The starting design is a 126-residue nanobody that sits against the helices of its target, a ferritin-like diiron domain-containing protein, mainly through CDR3.

Starting design: QVQLVESGGGLVQAGDSLRLSCAASGRDFDFEVMAWFRQAPGKEREFVAAINLDDGKPYYADSVRGRFTISKDNAKNTVNLRMNSLKSEDTAIYYCAATIAFTDPLLGSPAFYLYWGQGTQVTVSS

Target: MKKIQDELILLLNQALRLEHAARIQYLAHAEMLKGVNAEALIERLQEIASDEEKHEKTFRTLIGDYLGGEPTMELAVTHRAQELPAILDINLKGEKEAIDFYKQIYRKIVDNKDSFPYCFEALEHGVRHIILDEEEHVAELSLLIGK

Predicted starting complex, target first:
């Protein structure tokens, strides 16, 4: 039980690093957009960054309030891009990687329900909701790419 | 206190072979994956090879497939990278990395790895 909780804290902190990186990357990439439709695309990327900020808050609460761990202040690696096609491709790849990783965390929670008798629903719901948000980002980025 | 300690780096000539080792110590968790990444000056850290510690299955970046071999020894959580037919473009700092979960699509992502070594320099001169 202590081992499972500690492992989950490690995985959730990696998710938090991914969210920190994603939020900053979306904001920076939005500032690189130029051209006749830039304002609308900038606003869309900023909206996605706002969703990532909400995910940061959720992961911090799960780590700290529910599991008694220390939320990380670190960032995962960010990726530079200056042109719209690269911006969309890099962020779509990042969203898919986040979904794959968060599904591993989700499976860990579900498979160890008995280790979390008084916070299982918070853990399960929190991670599942974030996965749903990331799936919406994948769909949106895919539409913008035209695929 | 988890530590990953790389050894075996050095200066070699193009065409030579070199063996890197990574030893893991001080952990409360069983690692499921150990991997090697490398970083050349001015470039991002890139995936080299990974090994699933449960079944021993190796995974390689395309740039090293057929030249490099990742293996685990009989002692758990120690991995080696044998590098054959070295080229000048293999010059980099090589980092050992480890994580406690396995998923194939994430093996090449540095973000997937929870623990990192200090790195060991490999320099290949022509």
């Amino acid at each position: 039980m202590k081992k499972i909780q500690d492992e989950l804290i490690l995985l959730l902190n990696q998710a938090l690093r991914l969210e920190h990186a994603a939020r900053i990357q979306y904001l920076a990439h939005a500032e690189m957009l130029k051209g006749v439709n830039a304002e609308a695309l900038i606003e869309r990327l900023q909206e996605i960054a706002s969703d990532e900020e909400k995910h940061e808050k959720t992961f911090r609460t799960l780590i700290g309030d529910y599991l008694g761990g220390e939320p990380t202040m670190e960032l995962a690696v960010t990726h530079r891009a200056q042109e719209l096609p690269a911006i969309l491709d890099i962020n779509l790849k990042g969203e898919k990687e986040a979904i794959d990783f968060y599904k591993q965390i989700y499976r860990k929670i579900v498979d160890n329900k008995d280790s979390f008798p008084y916070c299982f629903e918070a853990l399960e719901h929190g991670v599942r909701h974030i996965i749903l948000d990331e799936e919406e980002h994948v769909a949106e980025l895919s539409l913008l790419i035209g695929k | 206190q988890v530590q990953l300690v790389e050894s075996g780096g050095g200066l070699v000539q193009a065409g030579d072979s070199l063996r890197l080792s990574c030893a893991a110590s001080g952990r409360d968790f069983d690692f499921e994956v150990m991997a090697w990444f490398r970083q050349a000056p001015g470039k991002e850290r890139e995936f080299v090879a990974a090994i699933n510690l449960d079944d021993g299955k190796p995974y390689y970046a395309d740039s090293v497939r057929g030249r490099f071999t990742i293996s685990k020894d009989n002692a758990k959580n120690t991995v080696n990278l044998r590098m054959n037919s070295l080229k000048s473009e293999d010059t980099a700092i090589y980092y050992c990395a480890a994580t406690i979960a396995f998923t194939d699509p994430l093996l090449g992502s540095p973000a997937f790895y929870l623990y990192w070594g200090q790195g060991t320099q490999v320099t290949v001169s022509s």

Residues are numbered sequentially along each chain, not by an antibody scheme. The binder's Ile100 rests on target Glu7 and Leu11, while its Leu114 and the backbone of its Ala111 meet target Gln14. Binder Thr103, Leu106 and Phe112 cover a second helical stretch, formed by target Glu97, Asp100, Phe101 and Gln104. In the framework, Glu44 hydrogen-bonds to target His79. All structures and outcomes here are computed, and none is measured by experiment.

Let's talk about Ala101Ile, in CDR3. It is predicted to help binding greatly. The alanine has no steady contact, whereas isoleucine reaches target Leu11, Phe101 and Gln104. The larger, branched side chain probably fills a mostly hydrophobic gap between the two helical stretches. This mutant becomes the baseline.

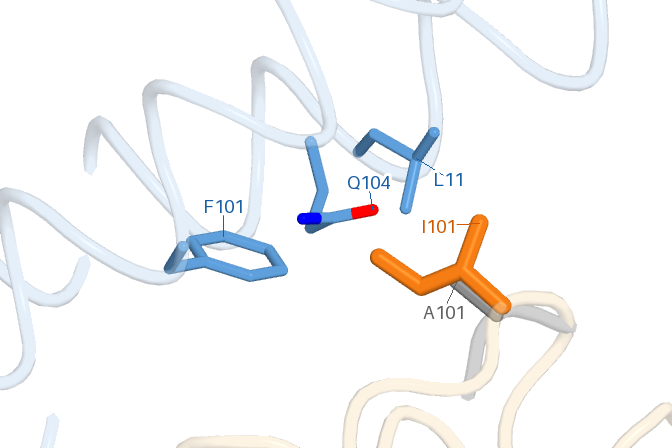
Ala101Ile, with the old side chain in gray, the new one in orange, and target Leu11, Phe101 and Gln104 in blue. These views use one predicted model apiece and draw its polar contacts as dashes; the description keeps to bonds found in a majority of the models.

The Phe29Ser mutant is predicted to bind about as well as the baseline. In CDR1, the phenylalanine lies against target Leu10, and serine gives up that contact, which apparently contributes little. The edit is not kept.

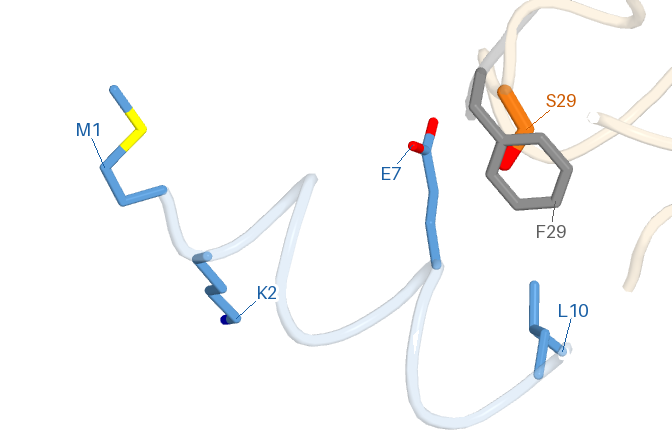
Phe29Ser, with target Met1, Lys2, Glu7 and Leu10.

Were the binder to take on Ser109Arg, the expected result would be a large loss of binding. This CDR3 serine hydrogen-bonds to target Glu97, while arginine only leans against it, forming no salt bridge despite the opposite charge. The position seems to suit a short hydrogen-bond donor, and serine stays.

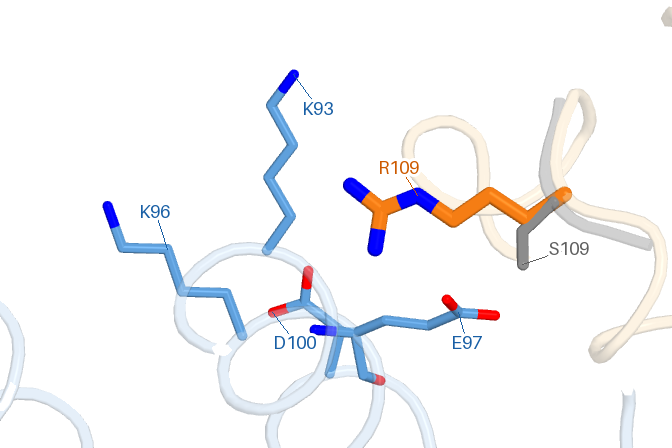
Ser109Arg, with target Lys93, Lys96, Glu97 and Asp100.

In modelled binding, the mutant pairing Asp28Ile with Leu114His falls far below the baseline. CDR1 position 28 goes from no steady contact to grazing target Lys3. In CDR3, histidine replaces leucine's packing against target Gln14 with a hydrogen bond, and both it and binder Ile100 now touch target Leu10. These added contacts don't explain the loss, and neither edit can be blamed alone. Both are dropped.

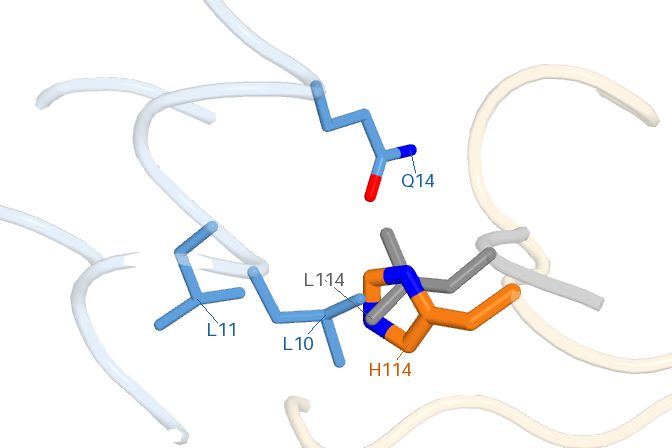
Leu114His, with target Leu10, Leu11 and Gln14.

Consider Ala111Phe, in CDR3. It helps predicted binding. The backbone hydrogen bond to target Gln14 survives, and the ring adds contacts with target Leu18, Glu97 and Phe101. It likely covers nonpolar surface that a methyl group cannot reach. The edit joins Ala101Ile in the baseline.

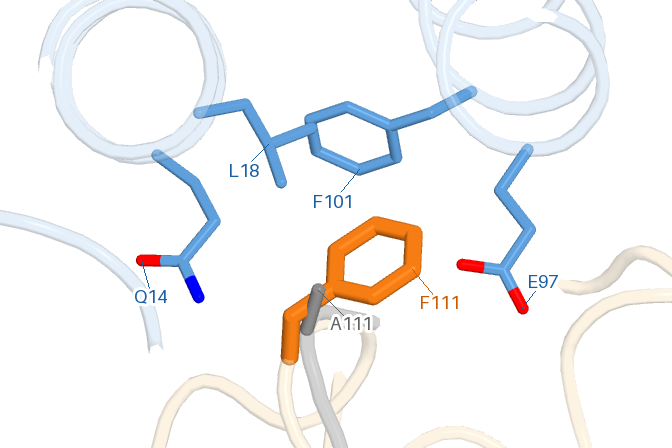
Ala111Phe, with target Gln14, Leu18, Glu97 and Phe101.

The Phe111Tyr mutant is predicted to bind far worse. The backbone bond holds, but the ring leaves target Leu18, Glu97 and Phe101 for Ala76 and Val77. Binder Ser109 also loses its hydrogen bond to target Glu97, and binder Leu114 its contact with target Gln14. The added hydroxyl may not fit where the ring sat, displacing it and disturbing the loop. Phenylalanine stays.

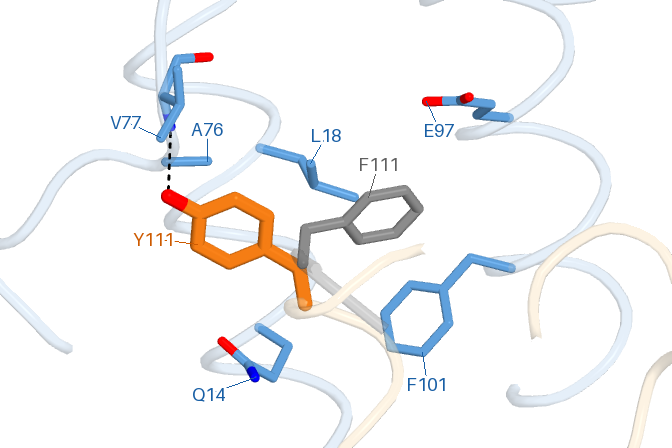
Phe111Tyr, with target Gln14, Leu18, Ala76, Val77, Glu97 and Phe101.

Were the binder to take on Asp28Ser, computed binding would hardly change. The CDR1 aspartate only brushes target Lys3 and serine has no lasting contact, so little seems to be at stake. The baseline stands.

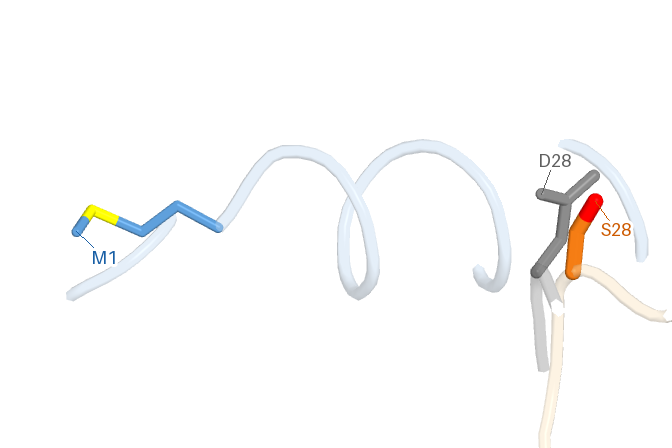
Asp28Ser, with target Met1.

The Leu106His mutant underperforms the baseline in predicted binding. This CDR3 leucine lies across target Glu97, Asp100 and Phe101. Histidine keeps the two acids and hydrogen-bonds to Asp100, but leaves Phe101. Elsewhere, binder Glu32 gains salt bridges to target Arg107 and Lys108, and binder Ile100 a backbone hydrogen bond to that lysine. Binder Phe29 comes off target Asp6 and Leu10, and binder Pro105 off target Asp100. The polar gains apparently fail to repay the lost packing, and the edit is dropped.

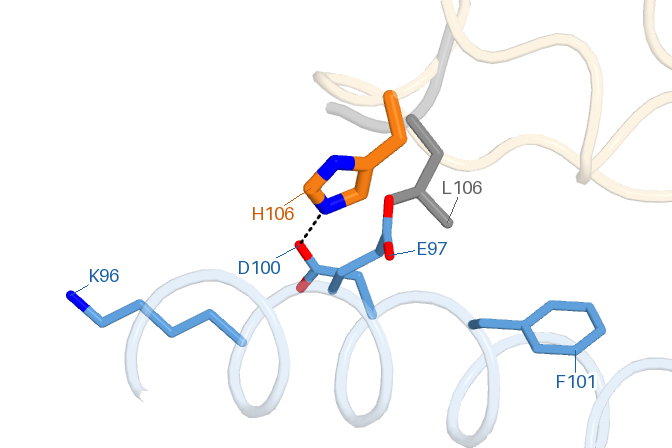
Leu106His, with target Lys96, Glu97, Asp100 and Phe101.

Let's talk about Thr103Ser together with Tyr115Phe, both in CDR3. The pair is predicted to help binding. Threonine rests on target Gln104, whereas serine only skims it and target Asp100. Either ring at binder position 115 just grazes target Leu10. The contacts don't account for the gain, and neither edit can take the credit alone. Both enter the baseline.

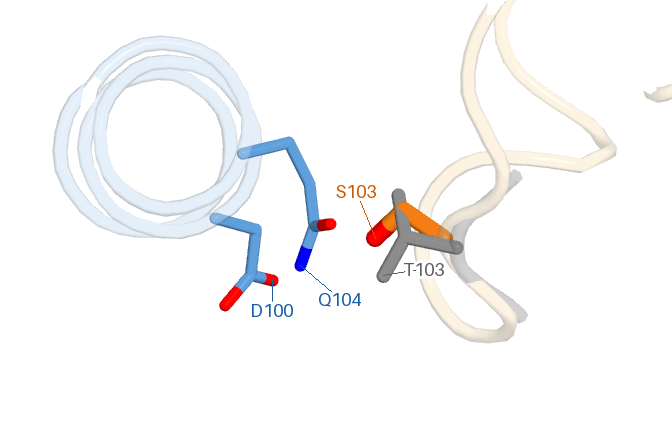
Thr103Ser, with target Asp100 and Gln104.

The mutant carrying Asp30Trp and Leu114Tyr is expected to bind far worse. In CDR1, tryptophan trades a salt bridge with target Lys3 for a glancing contact with target Glu7. Tyrosine keeps leucine's contact with target Gln14 and adds Leu10. The lost charge pair, the extra bulk or both could be responsible. Neither edit is kept.

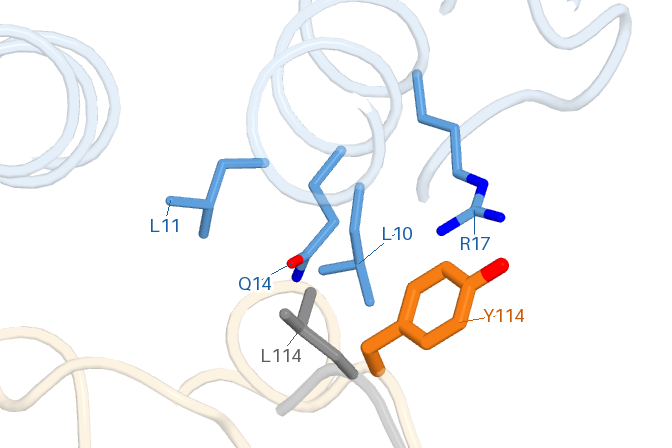
Leu114Tyr, with target Leu10, Leu11, Gln14 and Arg17.

Were the binder to take on Leu106Met, the predicted result would be a loss of binding. Methionine still meets target Asp100 and Phe101 but not Glu97, and binder Pro105 again parts from target Asp100. Taken with the histidine result, this suggests that leucine's branched shape matters as well as its hydrophobicity. Leucine stays.

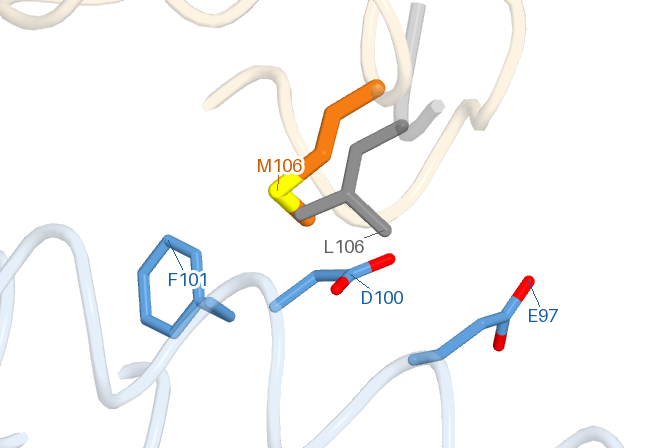
Leu106Met, with target Glu97, Asp100 and Phe101.

The Phe29Leu mutant's modelled binding parallels the baseline. The phenylalanine by now touches target Asp6, Glu7 and Leu10, and leucine retains the latter two. Binder Asp28 gains packing and a salt bridge with target Lys3, and binder Asp30 a backbone hydrogen bond to target Glu7. CDR1 seems able to exchange contacts with little net effect. The edit is not carried forward.

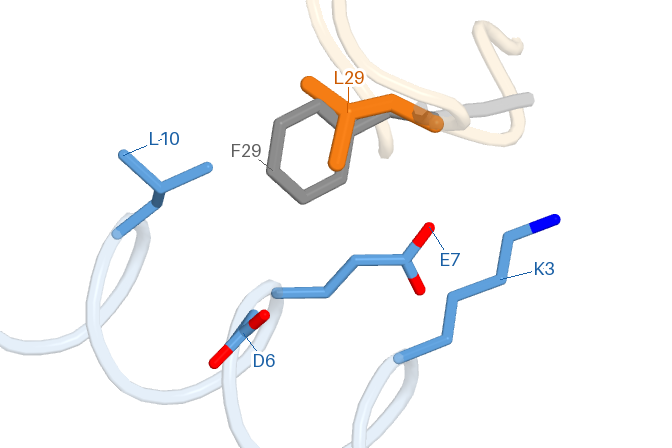
Phe29Leu, with target Lys3, Asp6, Glu7 and Leu10.

Take Pro105Arg, in CDR3. It leaves predicted binding about the same. Both residues sit against target Asp100, and arginine adds a salt bridge to it. The cost of desolvating and ordering a long, charged side chain may cancel that benefit. Proline stays.

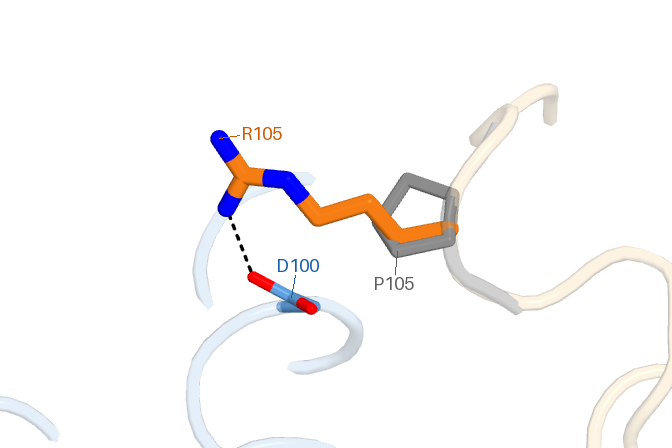
Pro105Arg, with target Asp100.

The mutant combining Ile100Arg and Leu106Pro is predicted to bind far worse. In the baseline, the isoleucine touches target Glu7 and Leu11, and the leucine target Glu97, Asp100 and Phe101. The mutant cannot be placed reliably on the target, so its contacts are unknown. A charge beside target Leu11 or a proline constraining CDR3 could each be disruptive. Both edits are dropped.

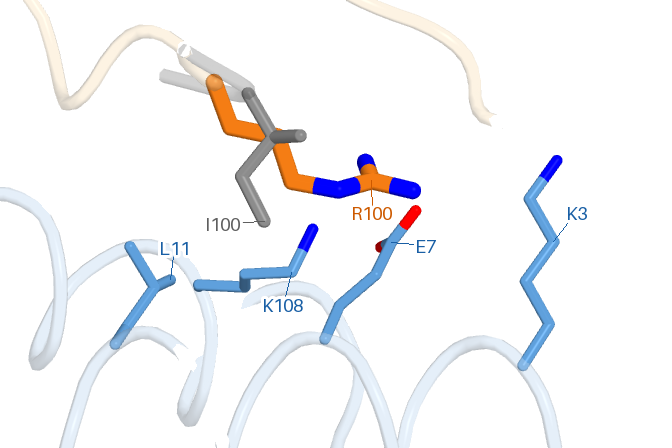
Ile100Arg laid onto the baseline's pose, with target Lys3, Glu7, Leu11 and Lys108.

Were the binder to take on Asp30Lys and Phe112Val, little change in binding would be expected. Lysine loses the salt bridge to target Lys3, only brushing it and Glu7, while valine in CDR3 preserves the contact with target Phe101. Binder Phe29 leaves target Asp6, but binder Arg27 forms a salt bridge there, and binder Ile100 gains a backbone hydrogen bond to target Lys108. These gains may offset the losses. The baseline is unchanged.

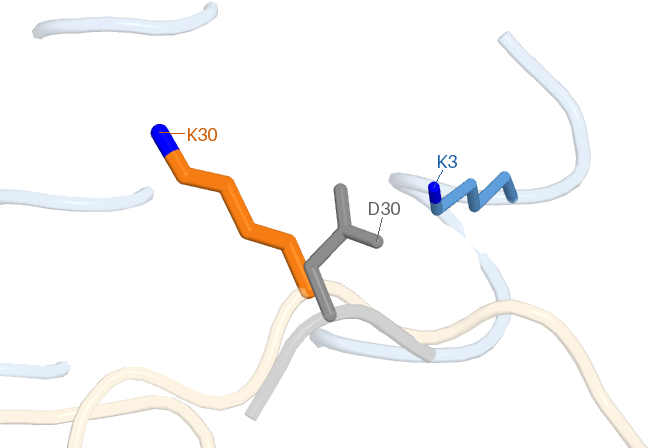
Asp30Lys, with target Lys3.

The Leu114Asp mutant's computed binding trails the baseline. Aspartate leaves target Gln14 for Leu10, which binder Ile100 and Phe115 also settle against. A carboxylate is probably a poor neighbor for that nonpolar side chain, and the lost Gln14 contact may add to the cost. Leucine is retained.

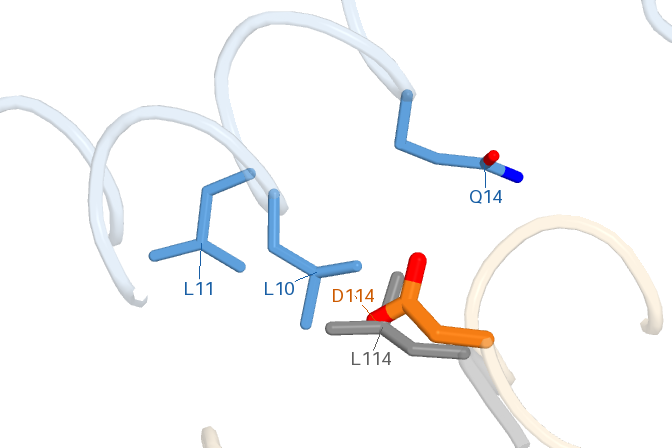
Leu114Asp, with target Leu10, Leu11 and Gln14.

Let's talk about Phe111Ala, which restores the starting residue. It hurts predicted binding. The backbone hydrogen bond to target Gln14 persists, but the contacts with target Leu18, Glu97 and Phe101 vanish, supporting the inference that the ring's packing produces the earlier gain. Phenylalanine stays.

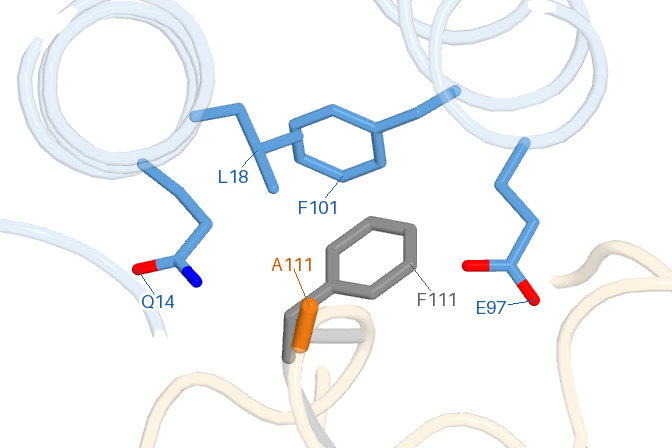
Phe111Ala, with target Gln14, Leu18, Glu97 and Phe101.

The best design overall carries Ala101Ile, Thr103Ser, Ala111Phe and Tyr115Phe. It is predicted to bind far better than the starting design, with a confidently modelled interface.

Final design: QVQLVESGGGLVQAGDSLRLSCAASGRDFDFEVMAWFRQAPGKEREFVAAINLDDGKPYYADSVRGRFTISKDNAKNTVNLRMNSLKSEDTAIYYCAATIIFSDPLLGSPFFYLFWGQGTQVTVSS

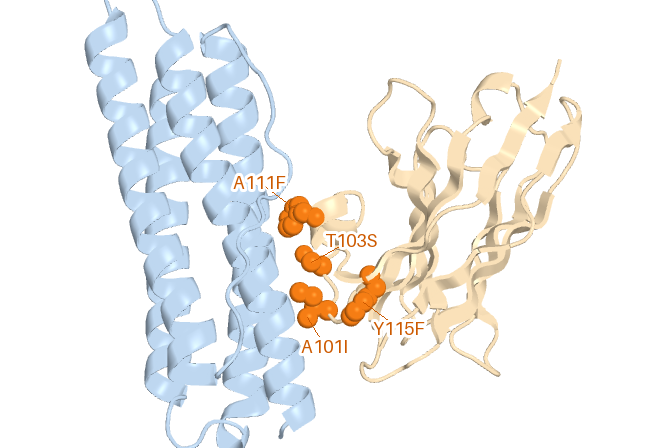
The final complex, with the target in pale blue, the binder in pale orange, and side chains that differ from the start as orange spheres.

For this target, the predictions favor a CDR3 that fits hydrophobic side chains around target Leu11, Leu18 and Phe101. On the binder, that means isoleucine at 101, leucine at 106 and phenylalanine at 111, with a small serine at 109 hydrogen-bonding to target Glu97. They also favor keeping binder Leu114 against target Gln14. Binder Ile100 looks worth keeping and Ser103 and Phe115 worth adopting, though that evidence comes only from paired edits. Binder positions 28, 29 and 105 appear more tolerant, and an extra salt bridge is no guarantee of a gain. The predictions argue against arginine at 109, tyrosine or alanine at 111, histidine or methionine at 106, and aspartate at 114. At the center of this interface, even a chemically similar side chain can be a poor substitute for one whose shape fits.